# A minibinder for acyl-(acyl-carrier-protein)–UDP-N-acetylglucosamine O-acyltransferase

The target is acyl-(acyl-carrier-protein)–UDP-N-acetylglucosamine O-acyltransferase, or possibly one domain of it. Its site combines a short strand with neighbouring loops and helices, presenting hydrophobic side chains alongside charged ones. The binder has 92 residues.

Target sequence: MFGDSAFAEIAYEYFSYDSEYEVMAFTVSKEFIKKDSLFGLPIVAFEEVDKMFDPSFYEMHIAITYDKINRIRIEFYKQAKEKGYKLANYISSKAFVWRNVDLGDNCFIFEDNTIQPFVKIGSNNVFWSGNHIGHHSSIGSHNFISSHVVISGFCEIGNANFIGVNATMANNLTIGNDCLIGSSVHIVKSVKDGSLIKGTPNYPVEKSTYELFRIDNL

Starting binder: MSLAKILLLLAGHLARKAQRRGRDLSTRIPPSEEGTAYIVDLDYDVRRYEATMRIVNDRGNEREIRFIYRDDSRDAEILRLIEEALAEVNSQ

Backbone model:
């Protein structure tokens, strides 16, 4: 397991209890090692991991989120492949993934995802909880899809995108590469590479519920 | 981190897993690239709280050690035992 963050801890739990894999070690860059173990398993320097856990006998999973629009995960994905590791997928037993969905390597798919027929998904994607990927849509590689995202049918999603919580997309859209799509954004037109689409957050108004309903606090 | 420390952590992890499941467990650690012990077999007897570690190098030299493992309170002692076993296997 690459990583020692909160996501790496979640990935340990899911791989250990909801997969055919057994986690034997964690690995991080040598400069980031702060302790010898996590969950009683060794934390080994990534620069040396292939000498201790041979790629011919072990697979790896790169458990990194979206830092620098996925660039940190891409870097270590590439370095792990260069070391000769096969990169394991995790698919929650509580996800719906149709039998004819294509999937690359190093993907992490949380519970309550719905991935409909004829969907094609590349490598190194992270799908957090509760997304909908509509039929005949394609998703490239290195994307981070937060929770409760709705991608309609016949969409084409490129590489290395970040898609925020509760974002929605109409059908027959193309999303390029390296886009940042903010939380609760509704997309109805295709989006080119490197686009930044910010949501519009709501803020409290000055009038309180105590004033509006003439009540005291509890 | 040394190979002895890795083996200690893996033995402890196996022991805790066996205790949690209430049954004997075993695992094999396959060979490493650097000419250390090539195969390590770990067995845990949950009723006896006993770990068995068998270390075999690439020349077929082997050493078996046994230790009681309930928790991490003896880790320093067990680490020395593993270090000695690795030294013996590699010196033969």
């Amino acid at each position: 397991m690459f990583g020692d963050s909160a996501f790496a801890e979640i990935a340990y739990e899911y791989f250990s209890y909801d997969s055919e894999y057994e986690v034997m070690a964690f690995t991080v860059s040598k400069e980031f090692i702060k302790k010898d173990s996590l969950f009683g398993l060794p934390i080994v320097a990534f620069e040396e991991v292939d000498k201790m856990f041979d790629p011919s006998f072990y697979e790896m999973h790169i458990a990194i989120t979206y830092d620098k629009i996925n660039r940190i995960r891409i870097e270590f994905y590439k370095q792990a492949k260069e070391k000769g590791y096969k990169l394991a997928n995790y698919i929650s037993s509580k996800a719906f993934v149709w039998r004819n969905v294509d999937l690359g390597d190093n993907c992490f798919i949380f519970e309550d995802n719905t991935i409909q027929p004829f969907v094609k998904i590349g490598s190194n994607n992270v799908f957090w909880s509760g997304n909908h990927i509509g039929h005949h849509s394609s998703i490239g590689s290195h994307n981070f899809i937060s929770s409760h995202v709705v991608i309609s049918g016949f969409c084409e999603i490129g590489n290395a995108n970040f898609i925020g919580v509760n974002a929605t997309m109409a059908n027959n859209l193309t999303i390029g590469n390296d886009c940042l799509i903010g939380s609760s954004v509704h997309i109805v037109k295709s989006v080119k590479d490197g686009s930044l689409i910010k949501g519009t957050p709501n803020y409290p108004v000055e009038k309180s519920t105590y004033e509006l309903f003439r009540i005291d606090n509890l | 981190m040394s190979l002895a420390k890795i083996l200690l952590l893996l033995a402890g992890h196996l022991a805790r897993k066996a205790q949690r499941r209430g049954r004997d467990l075993s695992t094999r650690i396959p060979p490493s690239e650097e000419g250390t012990a090539y195969i390590v077999d770990l067995d845990y007897d949950v009723r006896r709280y006993e770990a068995t570690m068998r270390i075999v190098n690439d020349r077929g030299n082997e050493r078996e050690i046994r230790f009681i493992y309930r928790d991490d309170s003896r880790d320093a002692e067990i680490l020395r035992l593993i270090e000695e076993a690795l030294a013996e296997v590699n010196s033969q």

Initially, binder Met1, Ile6, Leu9 and Leu10 gather around target Pro42. Further along the binder's first helix, His13 hydrogen-bonds to target Tyr12, and Lys17 forms a salt bridge with target Glu22. On the binder's first strand, Pro30 and Pro31 meet target Phe57.

All structures and effects here are computed predictions, not measurements, and real binding may differ. Each variant changes the template, the best binder so far.

1. Changing leucine 9 to glutamine and glutamate 34 to glutamine is expected to reduce affinity. In the binder's helix, Gln9 keeps target Pro42 but trades contact with target Ser37 for a hydrogen bond to the Asp36 backbone. Binder loop residue 34 only grazes the target in either form. Lost hydrophobic character may be the cost, although neither change is isolated.

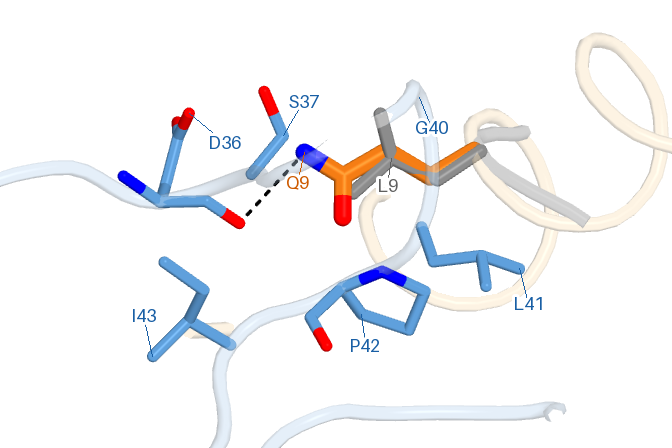
Leucine 9 to glutamine near target Asp36, Ser37 and Pro42, with the old side chain gray, the new one orange and target residues blue. In every panel, a dashed line is a polar contact in that particular model; a bond that most other predictions lack is treated as absent in the text.

2. Leucine 9 to glutamine with glutamate 34 to aspartate is predicted to diminish binding greatly. Binder Gln9 behaves as before, and Asp34 merely brushes target Lys51 and Asp54. Only position 34 distinguishes this variant from the previous one, but its faint contacts do not explain the steeper decline.

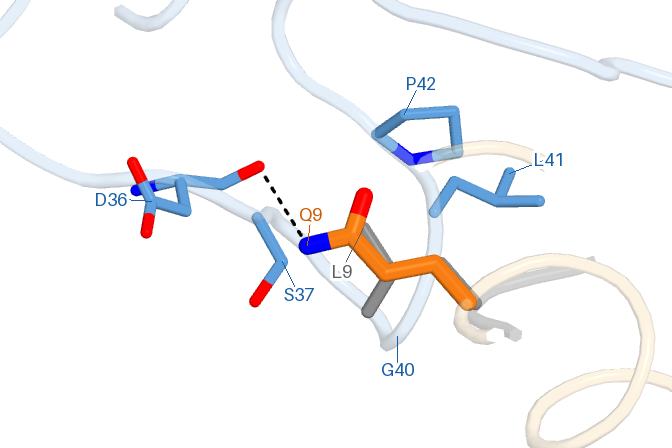
Leucine 9 to glutamine beside target Asp36, Ser37 and Pro42.

3. Leucine 10 to methionine is predicted to be damaging. This helix residue still touches target Met24 and now reaches Phe53, but leaves Pro42. Covering the proline may matter more than reaching further with a flexible chain.

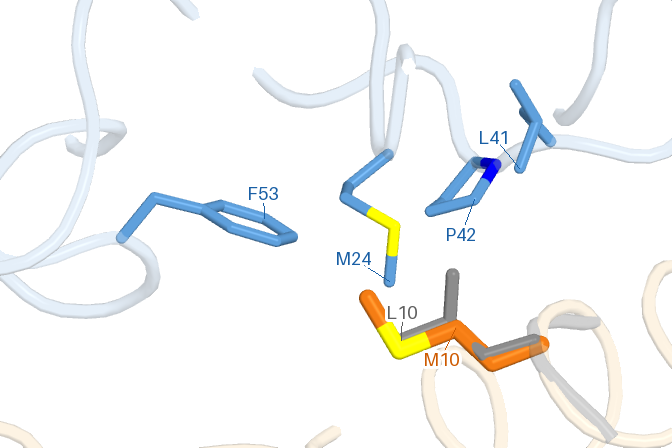
Leucine 10 to methionine among target Met24, Pro42 and Phe53.

4. Methionine 1 to arginine with glutamate 33 to glutamine is expected to reduce affinity. At the binder's terminus, Arg1 gains a salt bridge to target Asp36 and a hydrogen bond to the Ile43 backbone, but abandons Pro42. On the binder's strand, Gln33 hydrogen-bonds to target Lys51 and Asp54. These polar bonds may not repay the cost of displacing water. The starting design remains the template.

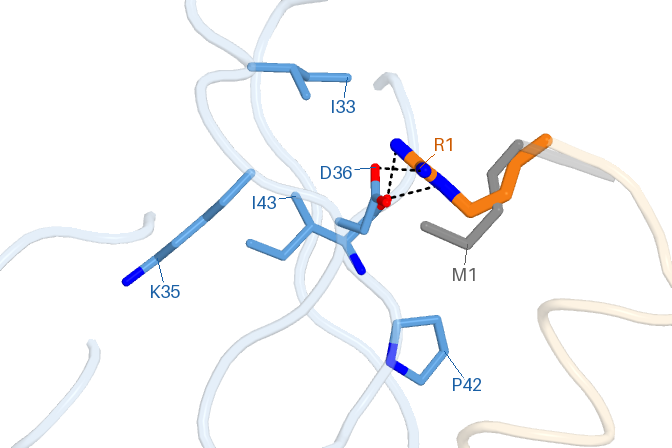
Methionine 1 to arginine near target Asp36, Pro42 and Ile43.

5. Histidine 13 to tyrosine with leucine 14 to tyrosine is predicted to boost binding greatly. Binder Tyr13 retains the hydrogen bond to target Tyr12 and extends its packing from target Leu41 to Tyr12 and Gly40. Where leucine had no steady contact, binder Tyr14 hydrogen-bonds to target Glu22 and rests against Met24. The binder's strand also engages, Ile29 meeting target Met24 and Ser32 bonding backbone to backbone with target Met52. The two rings plausibly broaden the helix's binding face, and both enter the template.

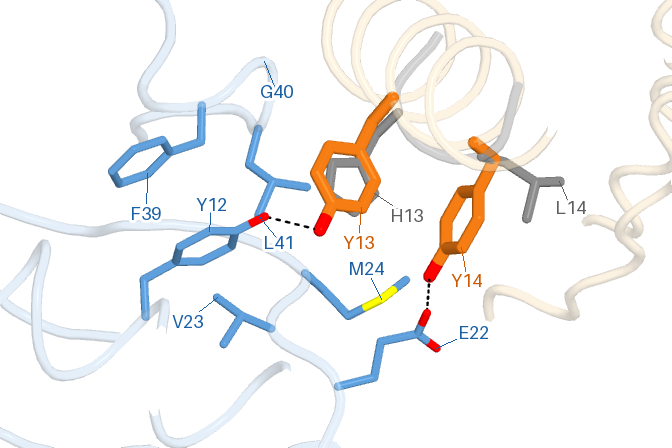
Histidine 13 to tyrosine and leucine 14 to tyrosine, with target Tyr12, Glu22, Met24 and Leu41.

6. Together, leucine 10 to tyrosine and valine 40 to isoleucine are expected to enhance affinity. Binder Tyr10 keeps target Met24 and Pro42, adds Leu41 and Phe53, and hydrogen-bonds to the Met24 backbone. Unlike methionine, it reaches target Phe53 without releasing Pro42, although binder Ile6 and Tyr13 lose some packing. Binder Ile40, on the second strand, has no lasting target contact, so the tyrosine is the likelier contributor. Both changes are kept.

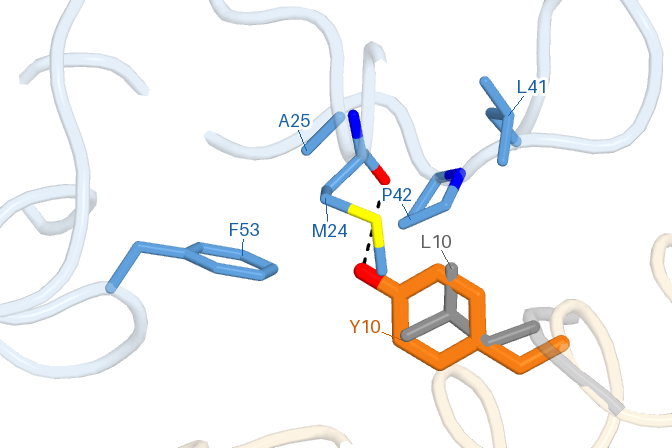
Leucine 10 to tyrosine among target Met24, Leu41, Pro42 and Phe53.

7. Methionine 1 to proline with tyrosine 13 to histidine is predicted to be damaging. Binder Pro1 touches target Val44 instead of Asp36 and Pro42. Binder His13 hydrogen-bonds to the backbone of target Phe39 instead of to Tyr12, and loses Gly40. Either change could be responsible, and neither is kept.

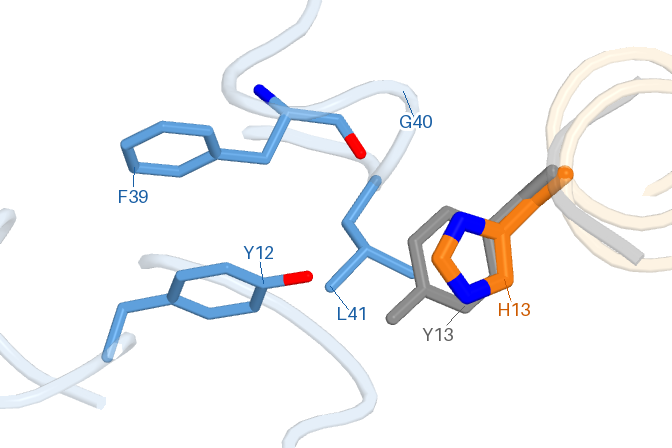
Tyrosine 13 to histidine beside target Tyr12, Phe39 and Leu41.

8. With tyrosine 13 to methionine and arginine 16 to glutamine, affinity is expected to fall sharply. Binder Met13 still lies against target Gly40 and Leu41 but loses the bond to Tyr12, while binder Gln16 gives up a glancing contact with target Gly40. A flexible chain may replace a ring poorly, though losing the helix's arginine could also matter.

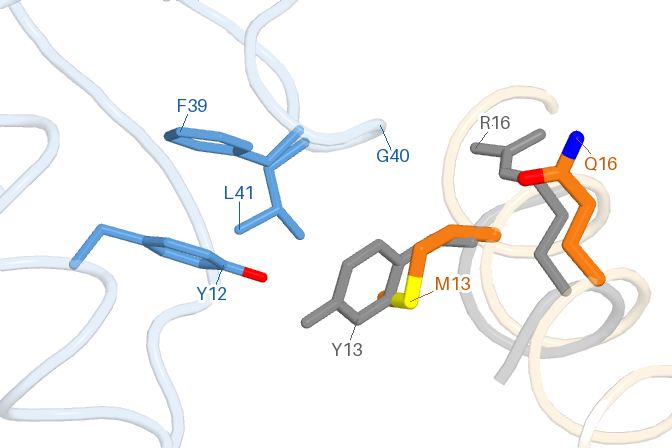
Tyrosine 13 to methionine and arginine 16 to glutamine, near target Tyr12, Gly40 and Leu41.

9. Changing tyrosine 10 to leucine and tyrosine 13 to histidine is predicted to diminish binding severely. Binder Leu10 loses target Leu41, Phe53 and the Met24 backbone bond, and binder His13 retains only target Leu41. New contacts from binder Ile6 to target Val44 and Phe53 apparently cannot compensate for the smaller side chains. The template keeps both tyrosines.

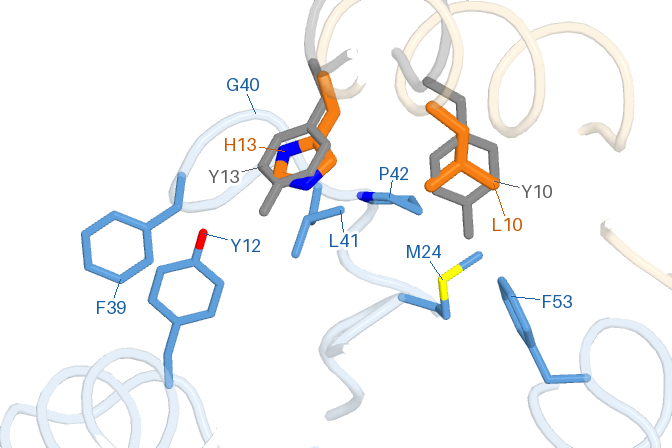
Tyrosine 10 to leucine and tyrosine 13 to histidine, with target Tyr12, Met24, Leu41 and Phe53.

10. Proline 31 to isoleucine is predicted to be advantageous. In the template, this strand proline only skims target Met52 and Tyr58, whereas isoleucine settles against target Phe53. A branched hydrocarbon suits an aromatic neighbour, which probably outweighs the packing lost between binder Ser32 and target Met52. The change joins the template.

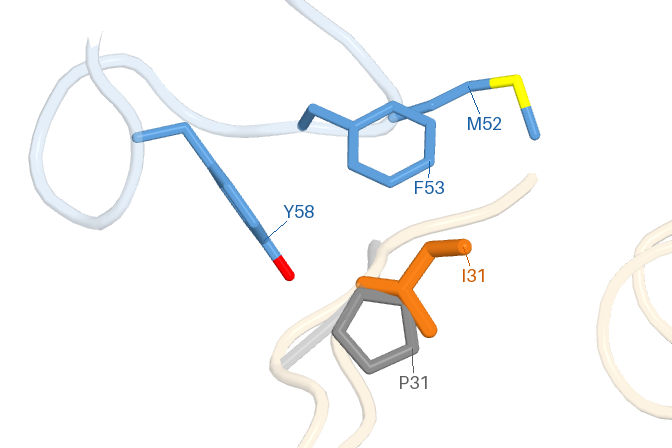
Proline 31 to isoleucine near target Met52, Phe53 and Tyr58.

11. Methionine 1 to leucine is predicted to be tolerated, without gain. Both side chains contact target Asp36 and Pro42, suggesting that either hydrophobic chain serves. The template retains methionine.

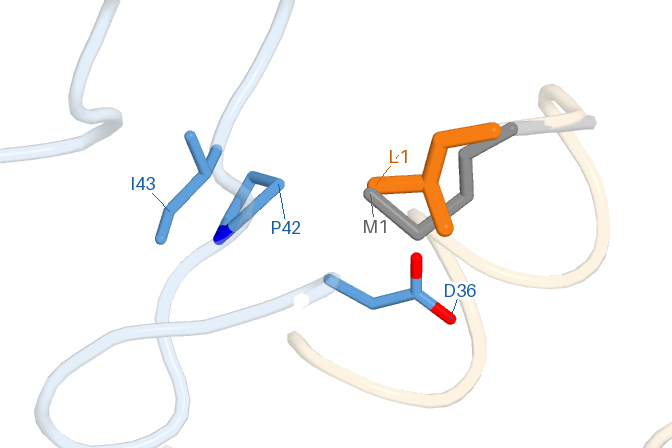
Methionine 1 to leucine beside target Asp36 and Pro42.

12. Tyrosine 13 to phenylalanine leaves expected affinity essentially unchanged. The ring stays against target Leu41 but loses Gly40 and the hydrogen bond to Tyr12. The hydroxyl therefore seems dispensable, and any benefit here probably comes from the large ring. Tyrosine stays in the template.

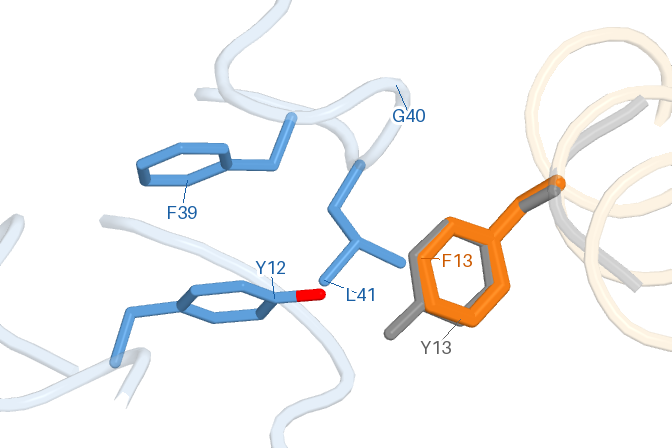
Tyrosine 13 to phenylalanine with target Tyr12, Gly40 and Leu41.

13. Tyrosine 13 to valine with isoleucine 31 to tryptophan is predicted to be highly damaging. Binder Val13 touches only target Leu41. Binder Trp31 covers target Met52 and Phe53, but binder Tyr10 and Ile29 lose target Phe53 and Met24, respectively. Valine may be too short, tryptophan may crowd its neighbours, or both.

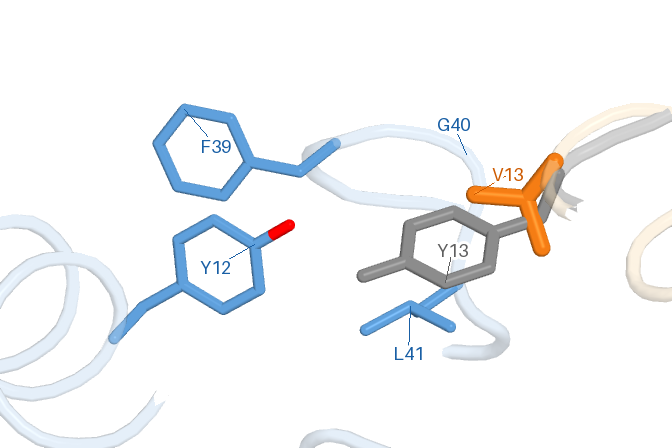
Tyrosine 13 to valine near target Tyr12 and Leu41.

14. Isoleucine 29 to phenylalanine is predicted to be neutral. Either strand residue leans on target Met24, and renewed packing between binder Ser32 and target Met52 brings no evident advantage. A hydrophobic contact seems sufficient, and isoleucine remains.

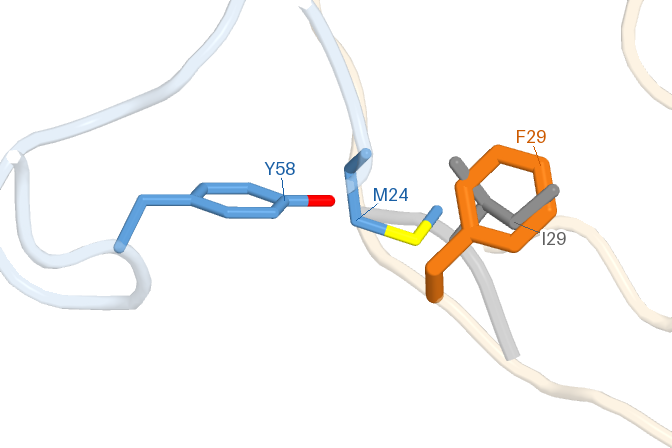
Isoleucine 29 to phenylalanine beside target Met24 and Tyr58.

15. Combining tyrosine 13 to methionine with serine 32 to valine is expected to reduce affinity. Binder Val32 preserves the backbone bond to target Met52 and adds packing against Lys51 and Met52. However, binder Met13 holds only target Leu41, and binder Tyr10 loses target Phe53. The missing ring is again a plausible cause, though not an isolated one.

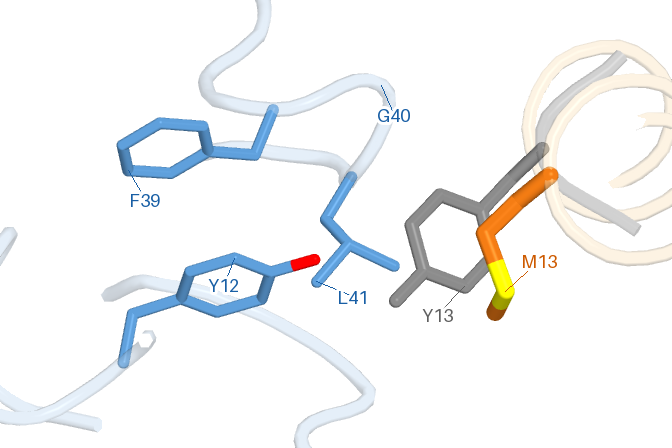
Tyrosine 13 to methionine with target Tyr12, Gly40 and Leu41.

16. Leucine 9 to methionine is predicted to leave binding about the same. The longer chain keeps target Ser37 and Pro42 and adds Asp36, suggesting that leucine already covers what matters. The template is unchanged.

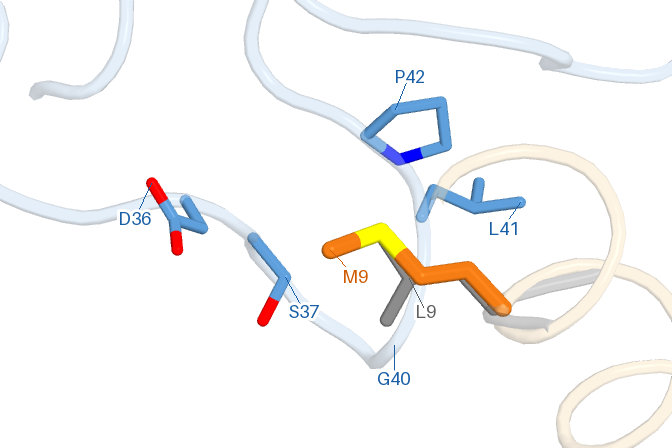
Leucine 9 to methionine near target Asp36, Ser37 and Pro42.

The best design is variant 10, which carries Tyr10, Tyr13, Tyr14, Ile31 and Ile40. Its interface is modelled with confidence, and it is predicted to bind far better than the starting design.

Final binder: MSLAKILLLYAGYYARKAQRRGRDLSTRIPISEEGTAYIIDLDYDVRRYEATMRIVNDRGNEREIRFIYRDDSRDAEILRLIEEALAEVNSQ

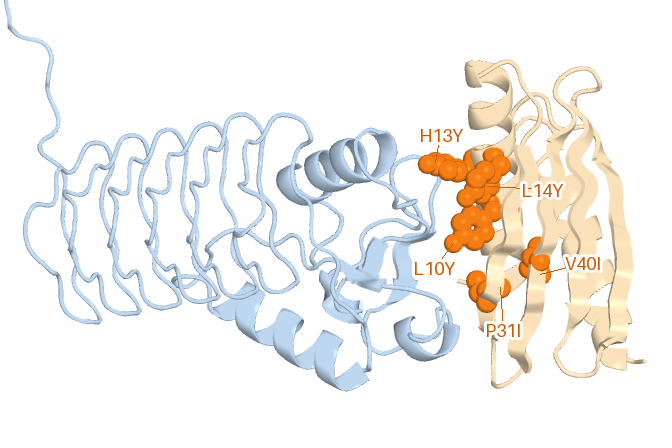
The final complex, with the target pale blue, the binder pale orange and side chains that differ from the start as orange spheres.

For this target, the predictions favor an aromatic helix face beside a hydrophobic strand. On the binder's helix, they favor tyrosine at 10 to span target Met24, Leu41, Pro42 and Phe53, tyrosine or phenylalanine at 13 against target Leu41, and Tyr14 beside Lys17 at target Glu22, although the gains all come from paired changes. On the binder's strand, they favor isoleucine at 31 against target Phe53 and accept isoleucine or phenylalanine at 29, while binder Pro30 and Ser32 supply backbone hydrogen bonds. Leucine and methionine both suit binder positions 1 and 9, around target Pro42. The predictions caution against trading that hydrophobic cover for polar bonds, against smaller or non-aromatic residues at 13, and possibly against tryptophan's bulk at 31.